Swaps in a nanobody against Cas6/Cse3/CasE

The target is the type I-E CRISPR-associated protein Cas6/Cse3/CasE from Pseudomonadota.

Target sequence, possibly a single domain: MKEFSIKKPASIKGYPIHRMVAALTNGAPHLWRDNGDTLTIRTAAPLDAQGLVLPEVPAGELRLFSLRACVASKVRGRHIYPPRGDHAARQAWLGKQGLRHGFEVVAVHCTSDIARVSDQSGRNFTLDATDFTGVLKVTDATAFQAALRAGVGSTGKAFGFSLLSI

Starting nanobody, numbered sequentially along the chain: QVQLQESGGGLVQAGGSLRLSCAASGTTISNYHNGWYRQAPGKEREFVATILRNRITIYADSVKGRFTISRDNAKNTVYLQMNSLKPEDTAVYYCAVILLRGNSPHYWGQGTQVTVSS

Computed backbone of the complex, before any changes:
């Protein structure tokens, strides 16, 4: 599993990026994040670019992190989002993710917005887009490494969510 | 070679204030995240504050509202203004440069002692 940084025009956003990443990875599992003029891709697929091996972080270590996530719960197949501006609810969600994924949130700053996205069939919908930046402490190295590979949060991976950057 | 030098520590009465400085050489600290950590005797090193490259600040809950991190890019120096000091703030304070790759503190200063008497 490696992480790649690829330049892209800042004007390219949303679904075109999803298609580009799927083509680059030949349909292999991946996470990605749009940084504006660069794109981060995390995948085991061989890319025609220089990749860096993910860091192995022992339990007890502190790391700065960032995460763009869709903060949601599912109720009868439907996503429920916290009210806009409810940063406490979003931070609580991240704390619960930490329990599952072997990290403790030591400090966090978050901002939230609505992402308007389209699927392959042209249907438009919205996702919660919360940007977290903070400090975490690893509490279970095995669970944490699995989260770096699989992502934090299950919603919106195809739209560039769930990549925990360290 | 990167060197970080803390200064401004000392003995202060509870309720008092101190300002720590971290002067850097061999790198431009504004290209990175910068942070303060502390370690009391017999305890693990703990996070105090960070200022990100984009100037967002993050604080540990125990210091929020009392401590302020800042950076002077022209002097290549990071500061920690510590107000309303408590005996629990007694520790050696370390500044760090945090590399963007891996988001880990990489360069550390030698530390400055802060002692808060009751």
């Amino acid at each position: 599993m490696k992480e790649f940084s690829i330049k892209k025009p800042a004007s390219i956003k949303g679904y075109p990026i999803h298609r580009m990443v799927a083509a680059l990875t030949n349909g292999a599992p991946h996470l990605w994040r749009d940084n504006g003029d660069t794109l981060t891709i995390r995948t085991a697929a061989p890319l025609d670019a220089q990749g860096l091996v993910l860091p192995e972080v022992p339990a007890g270590e502190l790391r700065l992190f960032s995460l763009r996530a869709c903060v949601a719960s599912k109720v009868r197949g439907r996503h429920i989002y916290p009210p806009r501006g409810d940063h406490a609810a979003r931070q609580a969600w991240l704390g619960k993710q930490g329990l599952r994924h072997g990290f403790e949130v030591v400090a966090v700053h978050c901002t939230s917005d609505i992402a308007r996205v389209s699927d392959q069939s042209g249907r438009n919908f919205t996702l919660d887009a919360t940007d977290f930046t903070g400090v975490l402490k690893v509490t279970d190295a095995t669970a944490f490494q699995a989260a770096l590979r699989a992502g934090v949060g299950s919603t919106g991976k195809a739209f560039g969510f769930s990549l925990l950057s360290i | 070679q990167v060197q970080l030098q803390e200064s401004g520590g000392g003995l202060v009465q509870a309720g008092g204030s101190l300002r720590l400085s971290c002067a850097a050489s061999g790198t431009t600290i504004s290209n990175y995240h910068n942070g303060w950590y502390r370690q009391a005797p017999g305890k693990e090193r703990e996070f105090v504050a960070t200022i990100l490259r984009n100037r967002i600040t993050i604080y540990a809950d125990s210091v929020k509202g009392r401590f302020t991190i800042s950076r002077d890019n022209a002097k290549n120096t990071v500061y920690l203004q510590m107000n309303s000091l408590k005996p629990e703030d007694t520790a050696v304070y370390y500044c760090a440069v945090i590399l963007l790759r891996g988001n880990s503190p990489h360069y550390w200063g030698q530390g400055t002692q802060v002692t808060v008497s009751s």

All structures and binding effects here were computed, so please don't take them for experimental results.

Step 1. The swap was N103R, in the binder's CDR3. Asn103 lay against target Leu64 and Ile166, and hydrogen-bonded to the Leu64 backbone through both its side chain and its own backbone. With N103R, the predicted association seemed to hold, and the starting design stayed the running best. Arg103 kept the backbone pairing and added a contact with target Ser165 and a hydrogen bond to Ser66. These may have offset the loss of the old side-chain bond and of binder Tyr37's contact with target Leu62.

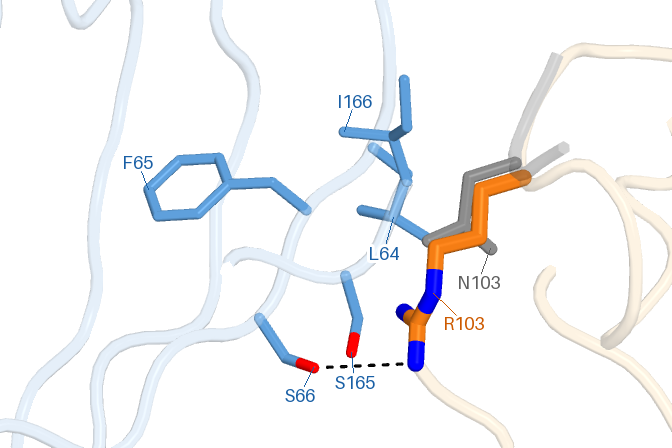
N103R beside target Leu64, Ser66 and Ile166, with the old side chain gray, the new one orange and target residues blue. In every panel, a dashed line is a polar contact in that particular model; the discussion ignores those that don't recur across predictions.

Step 2. The binder was altered by N103F+S104E, replacing that same asparagine and its neighbor Ser104, which rested on target Arg63. Its predicted grip was thereby loosened a great deal, and the pair was dropped. No reliable pose emerged. A bulky ring at 103 may have disturbed the pairing with target Leu64, but either swap could have been responsible.

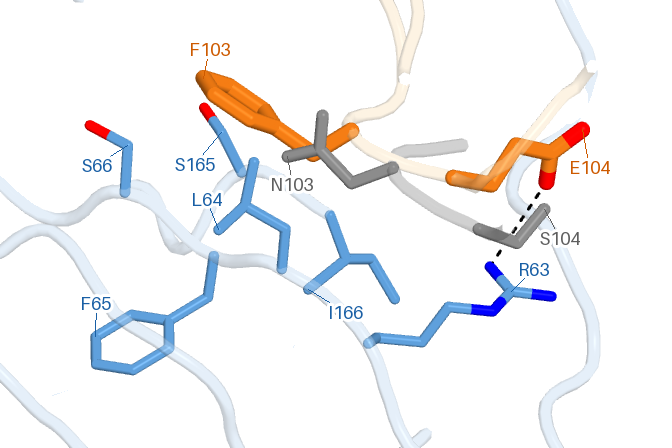
N103F+S104E near target Arg63, Leu64 and Ile166.

Step 3. I56T changed a CDR2 residue that only grazed target His109. Think of it as a neutral swap for predicted binding, one that left the running best in place. Thr56 made no lasting contact with the target, and the isoleucine had probably been contributing too little to be missed.

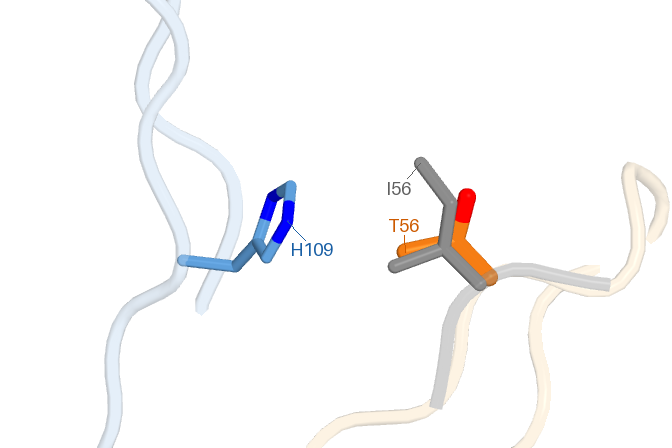
I56T next to target His109.

Step 4. I58V shortened a CDR2 side chain that sat on target Ala107, Thr133 and Gly134. In short, predicted binding moved in neither direction, and Ile58 stayed. The valine still met target Ala107 and Gly134 and traded Thr133 for Val108, which suggested that either branched, nonpolar residue could cover these strands.

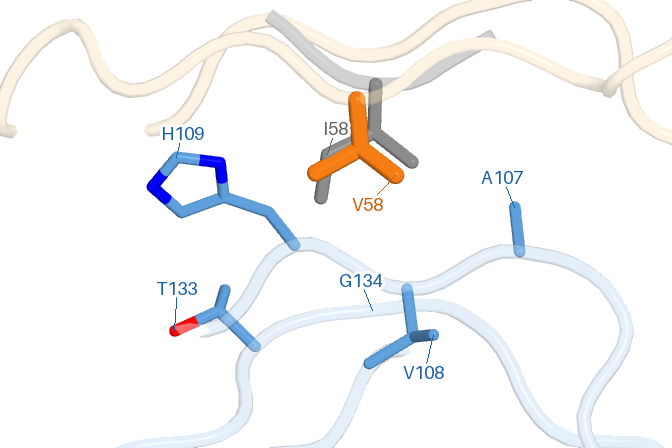
I58V against target Ala107, Val108, Thr133 and Gly134.

Step 5. L52F replaced the binder's Leu52, a CDR2 residue that just reached target Leu64 and Thr133. Predicted affinity after L52F stood above that of the running best, so the swap was carried forward. Phe52 settled against target Leu64, Thr133 and Gly134. Binder Ile56 picked up target Thr133, while binder Ile58 exchanged it for Val135. The larger ring probably filled space the leucine had left open, enough to outweigh the loss of binder Tyr37's contact with target Leu62 and binder Glu44's salt bridge to target Lys137.

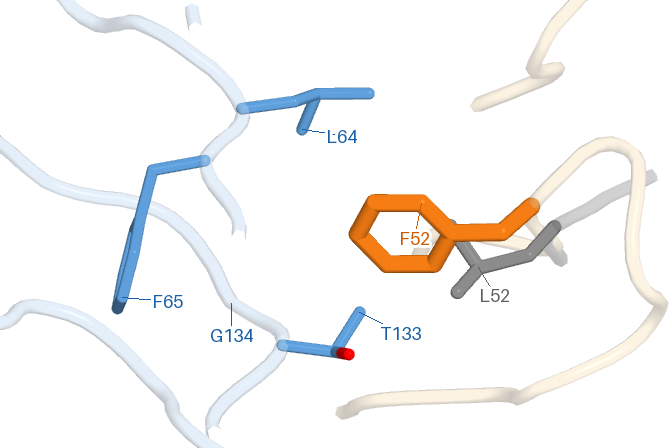
L52F among target Leu64, Phe65, Thr133 and Gly134.

Step 6. I98L+L100I+G102T reworked CDR3, where Ile98 leaned on target Leu64, Leu100 brushed target Ile166, and the Gly102 backbone hydrogen-bonded to target Arg63. Given these swaps, modelled binding dropped steeply, and the set was discarded. The binder could not be placed with confidence. Altered side-chain branching or the loss of a flexible glycine might have distorted the loop, though no single swap could be blamed.

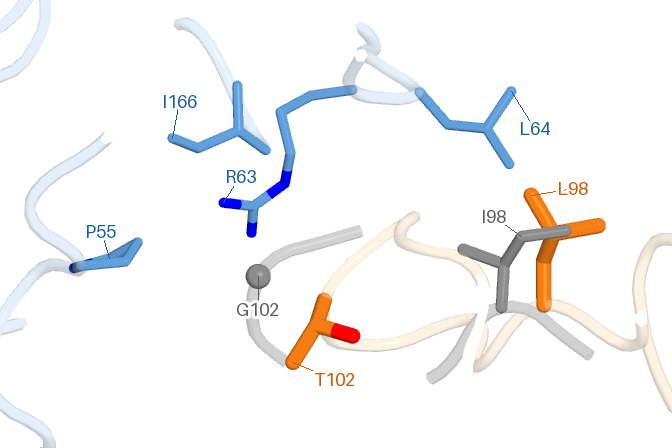
G102T and I98L with target Pro55, Arg63, Leu64 and Ile166.

Step 7. Next came I56L+T57Q+G102D. In CDR2, Ile56 touched target His109 and Thr133 and Thr57 had no regular partner, while Gly102 still bonded to target Arg63. With these swaps, the computed association seemed to hold, and the running best was unchanged. Leu56 kept the same partners, Gln57 stayed free, and Asp102 only skimmed target Arg63 and Ile166. The framework contacts of Tyr37 and Glu44 returned, but binder Thr50 left target Leu64 and binder Phe52 left target Gly134. The gains and losses plausibly cancelled.

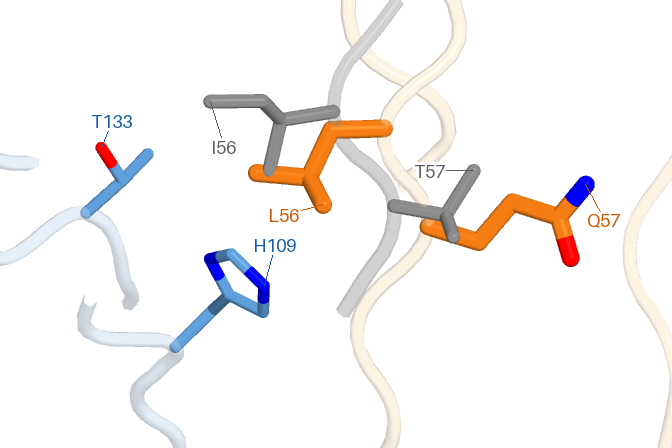
I56L and T57Q near target His109 and Thr133.

Step 8. The binder was altered by R101G, removing a CDR3 side chain that lay on the target's Leu52. Its predicted grip was thereby loosened, and Arg101 stayed. Gly101 made only glancing contact with target Ile166, and binder Ile56 lost target Thr133, although binder Tyr37 regained target Leu62. In this setting, the glycine apparently gave up the arginine's packing for little in return.

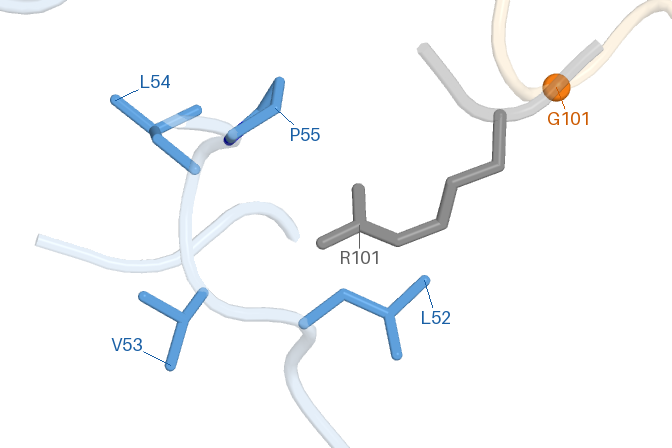
R101G beside target Leu52, Val53, Leu54 and Pro55.

Step 9. I58H+R101M+N103I spanned CDR2 and CDR3. Ile58 covered target Ala107, Gly134 and Val135, Arg101 met target Leu52, and Asn103 bonded to target Leu64. The direction for predicted binding was sharply downward, and the set was not kept. The binder took a different pose, with Met101 reaching target Arg33, Ser66, Leu67, Arg68 and Asp131. His58 retained only target Val135, and Ile103 touched target Leu64 and nearby residues without the hydrogen bonds. The new contacts likely could not replace the old fit along the strands.

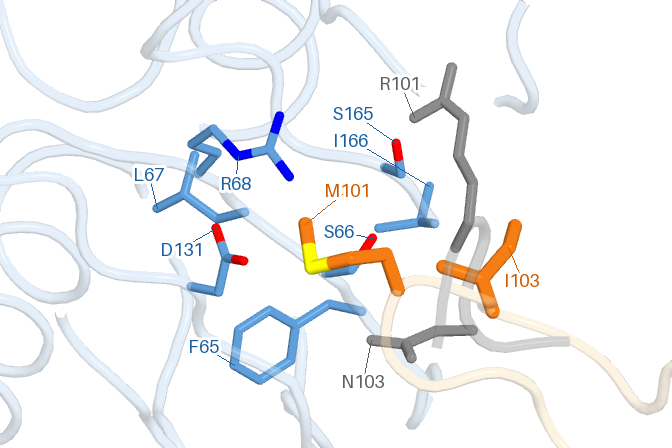
N103I and R101M near target Phe65, Ser66, Arg68 and Ile166, with the old binder laid onto the new pose.

Step 10. H33D+R101G paired the glycine swap with a change in CDR1, where His33 sat on target Leu64. Arg101 still lay on target Leu52. Think of this pair as an upgrade to predicted binding, which made it the running best. The pose shifted, and Gly101 formed a backbone-to-backbone hydrogen bond with target Ile166. Asp33 stayed on target Leu64, joined by binder Leu100, and the Tyr37 and Glu44 contacts came back. Binder Ile56, Ile58 and Gly102 lost their links to target Thr133, Val135 and Arg63, respectively. Since R101G alone had hurt, Asp33 made the difference here, perhaps by allowing a pose in which the glycine backbone could approach the target. H33D was never tried alone.

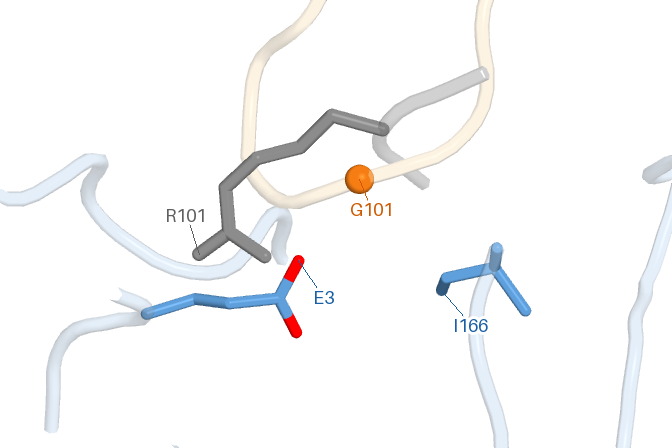
R101G with target Glu3 and Ile166, the old binder superimposed on the new pose.

Step 11. L100I+G102P+H106Y fell within CDR3. Leu100 now contacted target Leu64, Phe65, Ser66 and Ile166, the Gly102 backbone bonded to target Glu3, and His106 rested on target Arg63. Modelled affinity after these swaps stood above that of the running best, and all were carried forward. Ile100 traded target Ser66 for Ser165, and Pro102 tucked against target Glu3 and Leu52. Tyr106 kept target Arg63 and added a hydrogen bond to the Leu64 backbone. The tyrosine's longer reach and a loop stiffened by proline may both have helped, but this step could not separate the swaps.

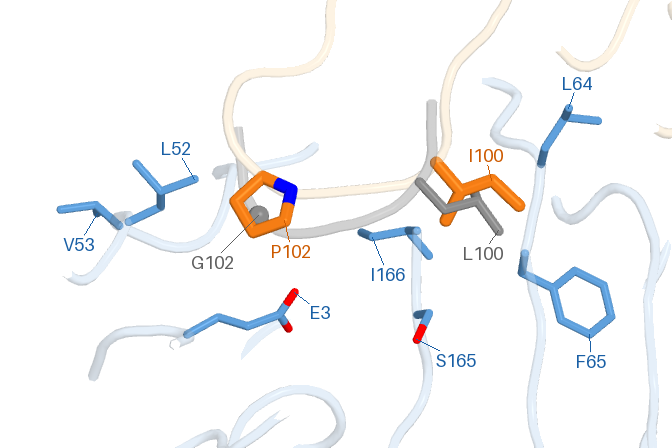
L100I and G102P among target Glu3, Leu52, Leu64, Phe65 and Ile166.

Step 12. Y106F removed only the hydroxyl from the tyrosine that lay on target Arg63 and bonded to the Leu64 backbone. Given that swap, predicted binding dropped a long way, so Tyr106 stayed. Phe106 touched target Leu62, Arg63 and Val135 but made no hydrogen bond. Binder Thr50 and Ile100 came off target Leu64, and Ile100 off Phe65 too, although binder Asn103 found target Pro55 and Arg63. The hydroxyl probably anchored the loop in a position that supported the surrounding packing.

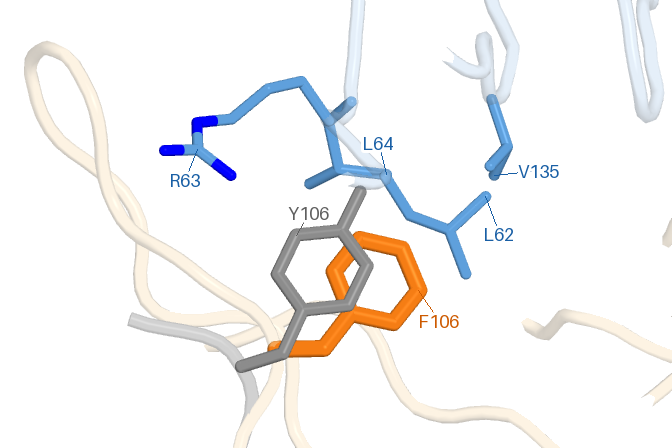
Y106F beside target Leu62, Arg63, Leu64 and Val135, with the old binder overlaid on the new pose.

Step 13. The swaps were I58Y+G101I+Y106R. Ile58 now sat on target Ala107, His109 and Gly134, Gly101 paired with the backbone of target Ile166, and Tyr106 held target Arg63 and Leu64. With this set, the predicted association seemed to deteriorate severely, and it was left behind. There was no dependable pose to inspect. Crowding at 58 or 101 and the missing tyrosine hydroxyl were all plausible causes.

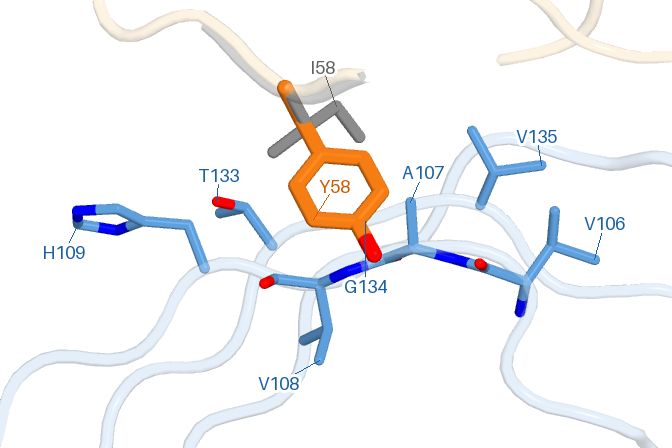
I58Y near target Ala107, His109 and Gly134, with the variant laid onto the earlier design's pose.

Step 14. The binder was altered by I58L+P102T+Y106G, replacing the same Ile58 and Tyr106 along with the proline that touched target Glu3 and Leu52. Its modelled grip was thereby loosened, and the running best stood. Leu58 kept the old partners and added target Val108, but Thr102 made only faint contact and Gly106 none that lasted. Binder Phe47 also lost target Ala107, and binder Thr50 lost target Leu64. The CDR3 losses looked the likelier cause, though the contacts did not explain why this set cost less than Y106F alone.

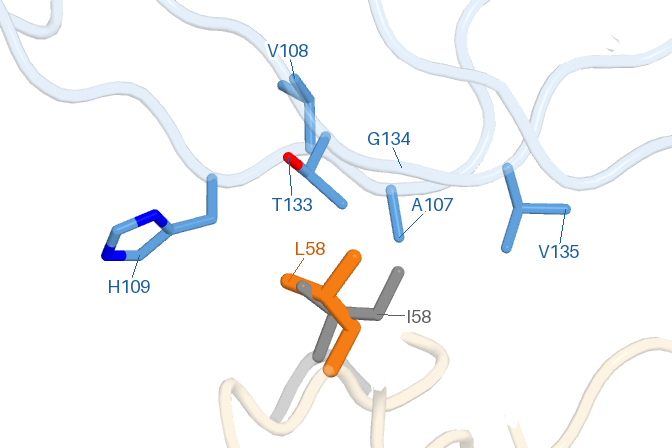
I58L against target Ala107, Val108, His109 and Gly134.

Step 15. Y59D+Y106F changed Tyr59 in CDR2, which scarcely reached target Ala107, and again removed the hydroxyl bonded to target Leu64. In short, predicted binding went steeply downward, and both tyrosines stayed. No trustworthy pose was found. Y106F had been very costly by itself, so this step said little about Asp59.

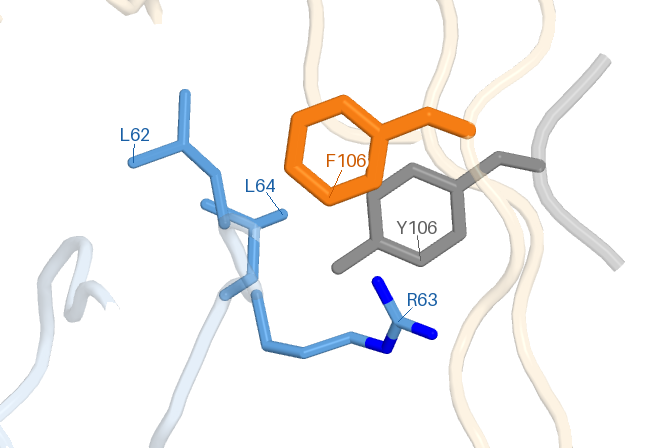
Y106F with target Leu62, Arg63 and Leu64.

Step 16. I100F+N103I changed CDR3 residues with unequal roles. Ile100 nestled against target Leu64, Phe65, Ser165 and Ile166, whereas Asn103 by now only brushed target Leu52. Predicted affinity afterward stood far below that of the running best, and the pair was dropped. Phe100 found no stable contact, while Ile103 touched target Pro55. Binder Gly101 lost its bond to target Ile166, and binder Phe52 and Ile58 lost target Gly134 and His109, respectively. The ring may have been too large for the isoleucine's niche, though N103I could have contributed.

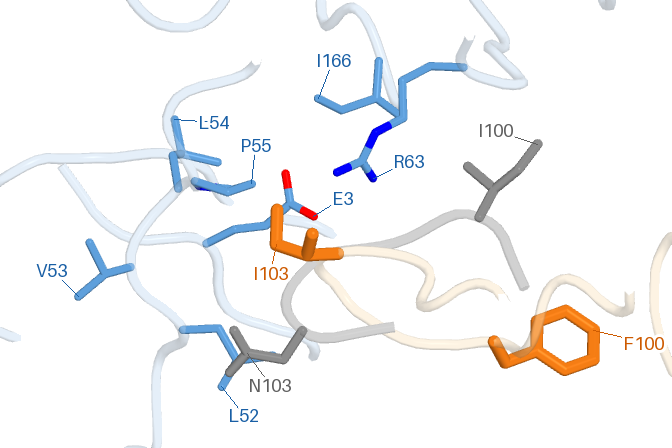
I100F+N103I near target Leu52, Pro55 and Ile166, with the old binder placed on the new pose.

The overall best was the design from step 11, carrying H33D+L52F+L100I+R101G+G102P+H106Y. It was predicted to bind far better than the starting nanobody, with a confidently modelled interface.

Final sequence: QVQLQESGGGLVQAGGSLRLSCAASGTTISNYDNGWYRQAPGKEREFVATIFRNRITIYADSVKGRFTISRDNAKNTVYLQMNSLKPEDTAVYYCAVILIGPNSPYYWGQGTQVTVSS

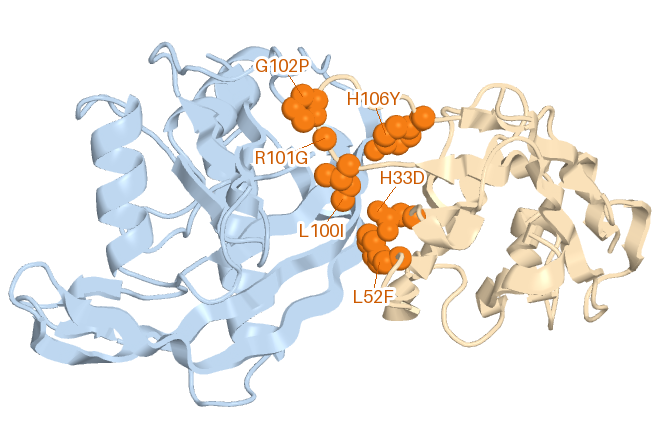
The whole final complex, with the target pale blue, the binder pale orange and side chains that differ from the start as orange spheres.

As for what this target wants, the predictions favored a binder that surrounded target Leu64, here with Asp33, Thr50, Phe52, Ile98 and Ile100. An aromatic ring suited binder position 52, and medium-sized aliphatic side chains suited 58 and 100, while 56 tolerated some change. The framework extended the interface, with Tyr37 on target Leu62, Phe47 on target Val106, Ala107 and Val135, and Glu44 salt-bridged to target Lys137.

In CDR3, the predictions favored hydrogen bonds to the target's backbone. That meant tyrosine at 106, with its hydroxyl reaching target Leu64, and glycine at 101 against target Ile166, a swap that paid off only alongside Asp33. Proline at 102 fitted this arrangement. The clearest thing to avoid was removing the Tyr106 hydroxyl. Combinations that put an aromatic ring at 58 or 100, or a large nonpolar residue at 101 or 103, were also predicted to bind much worse, although none of those swaps was tried alone.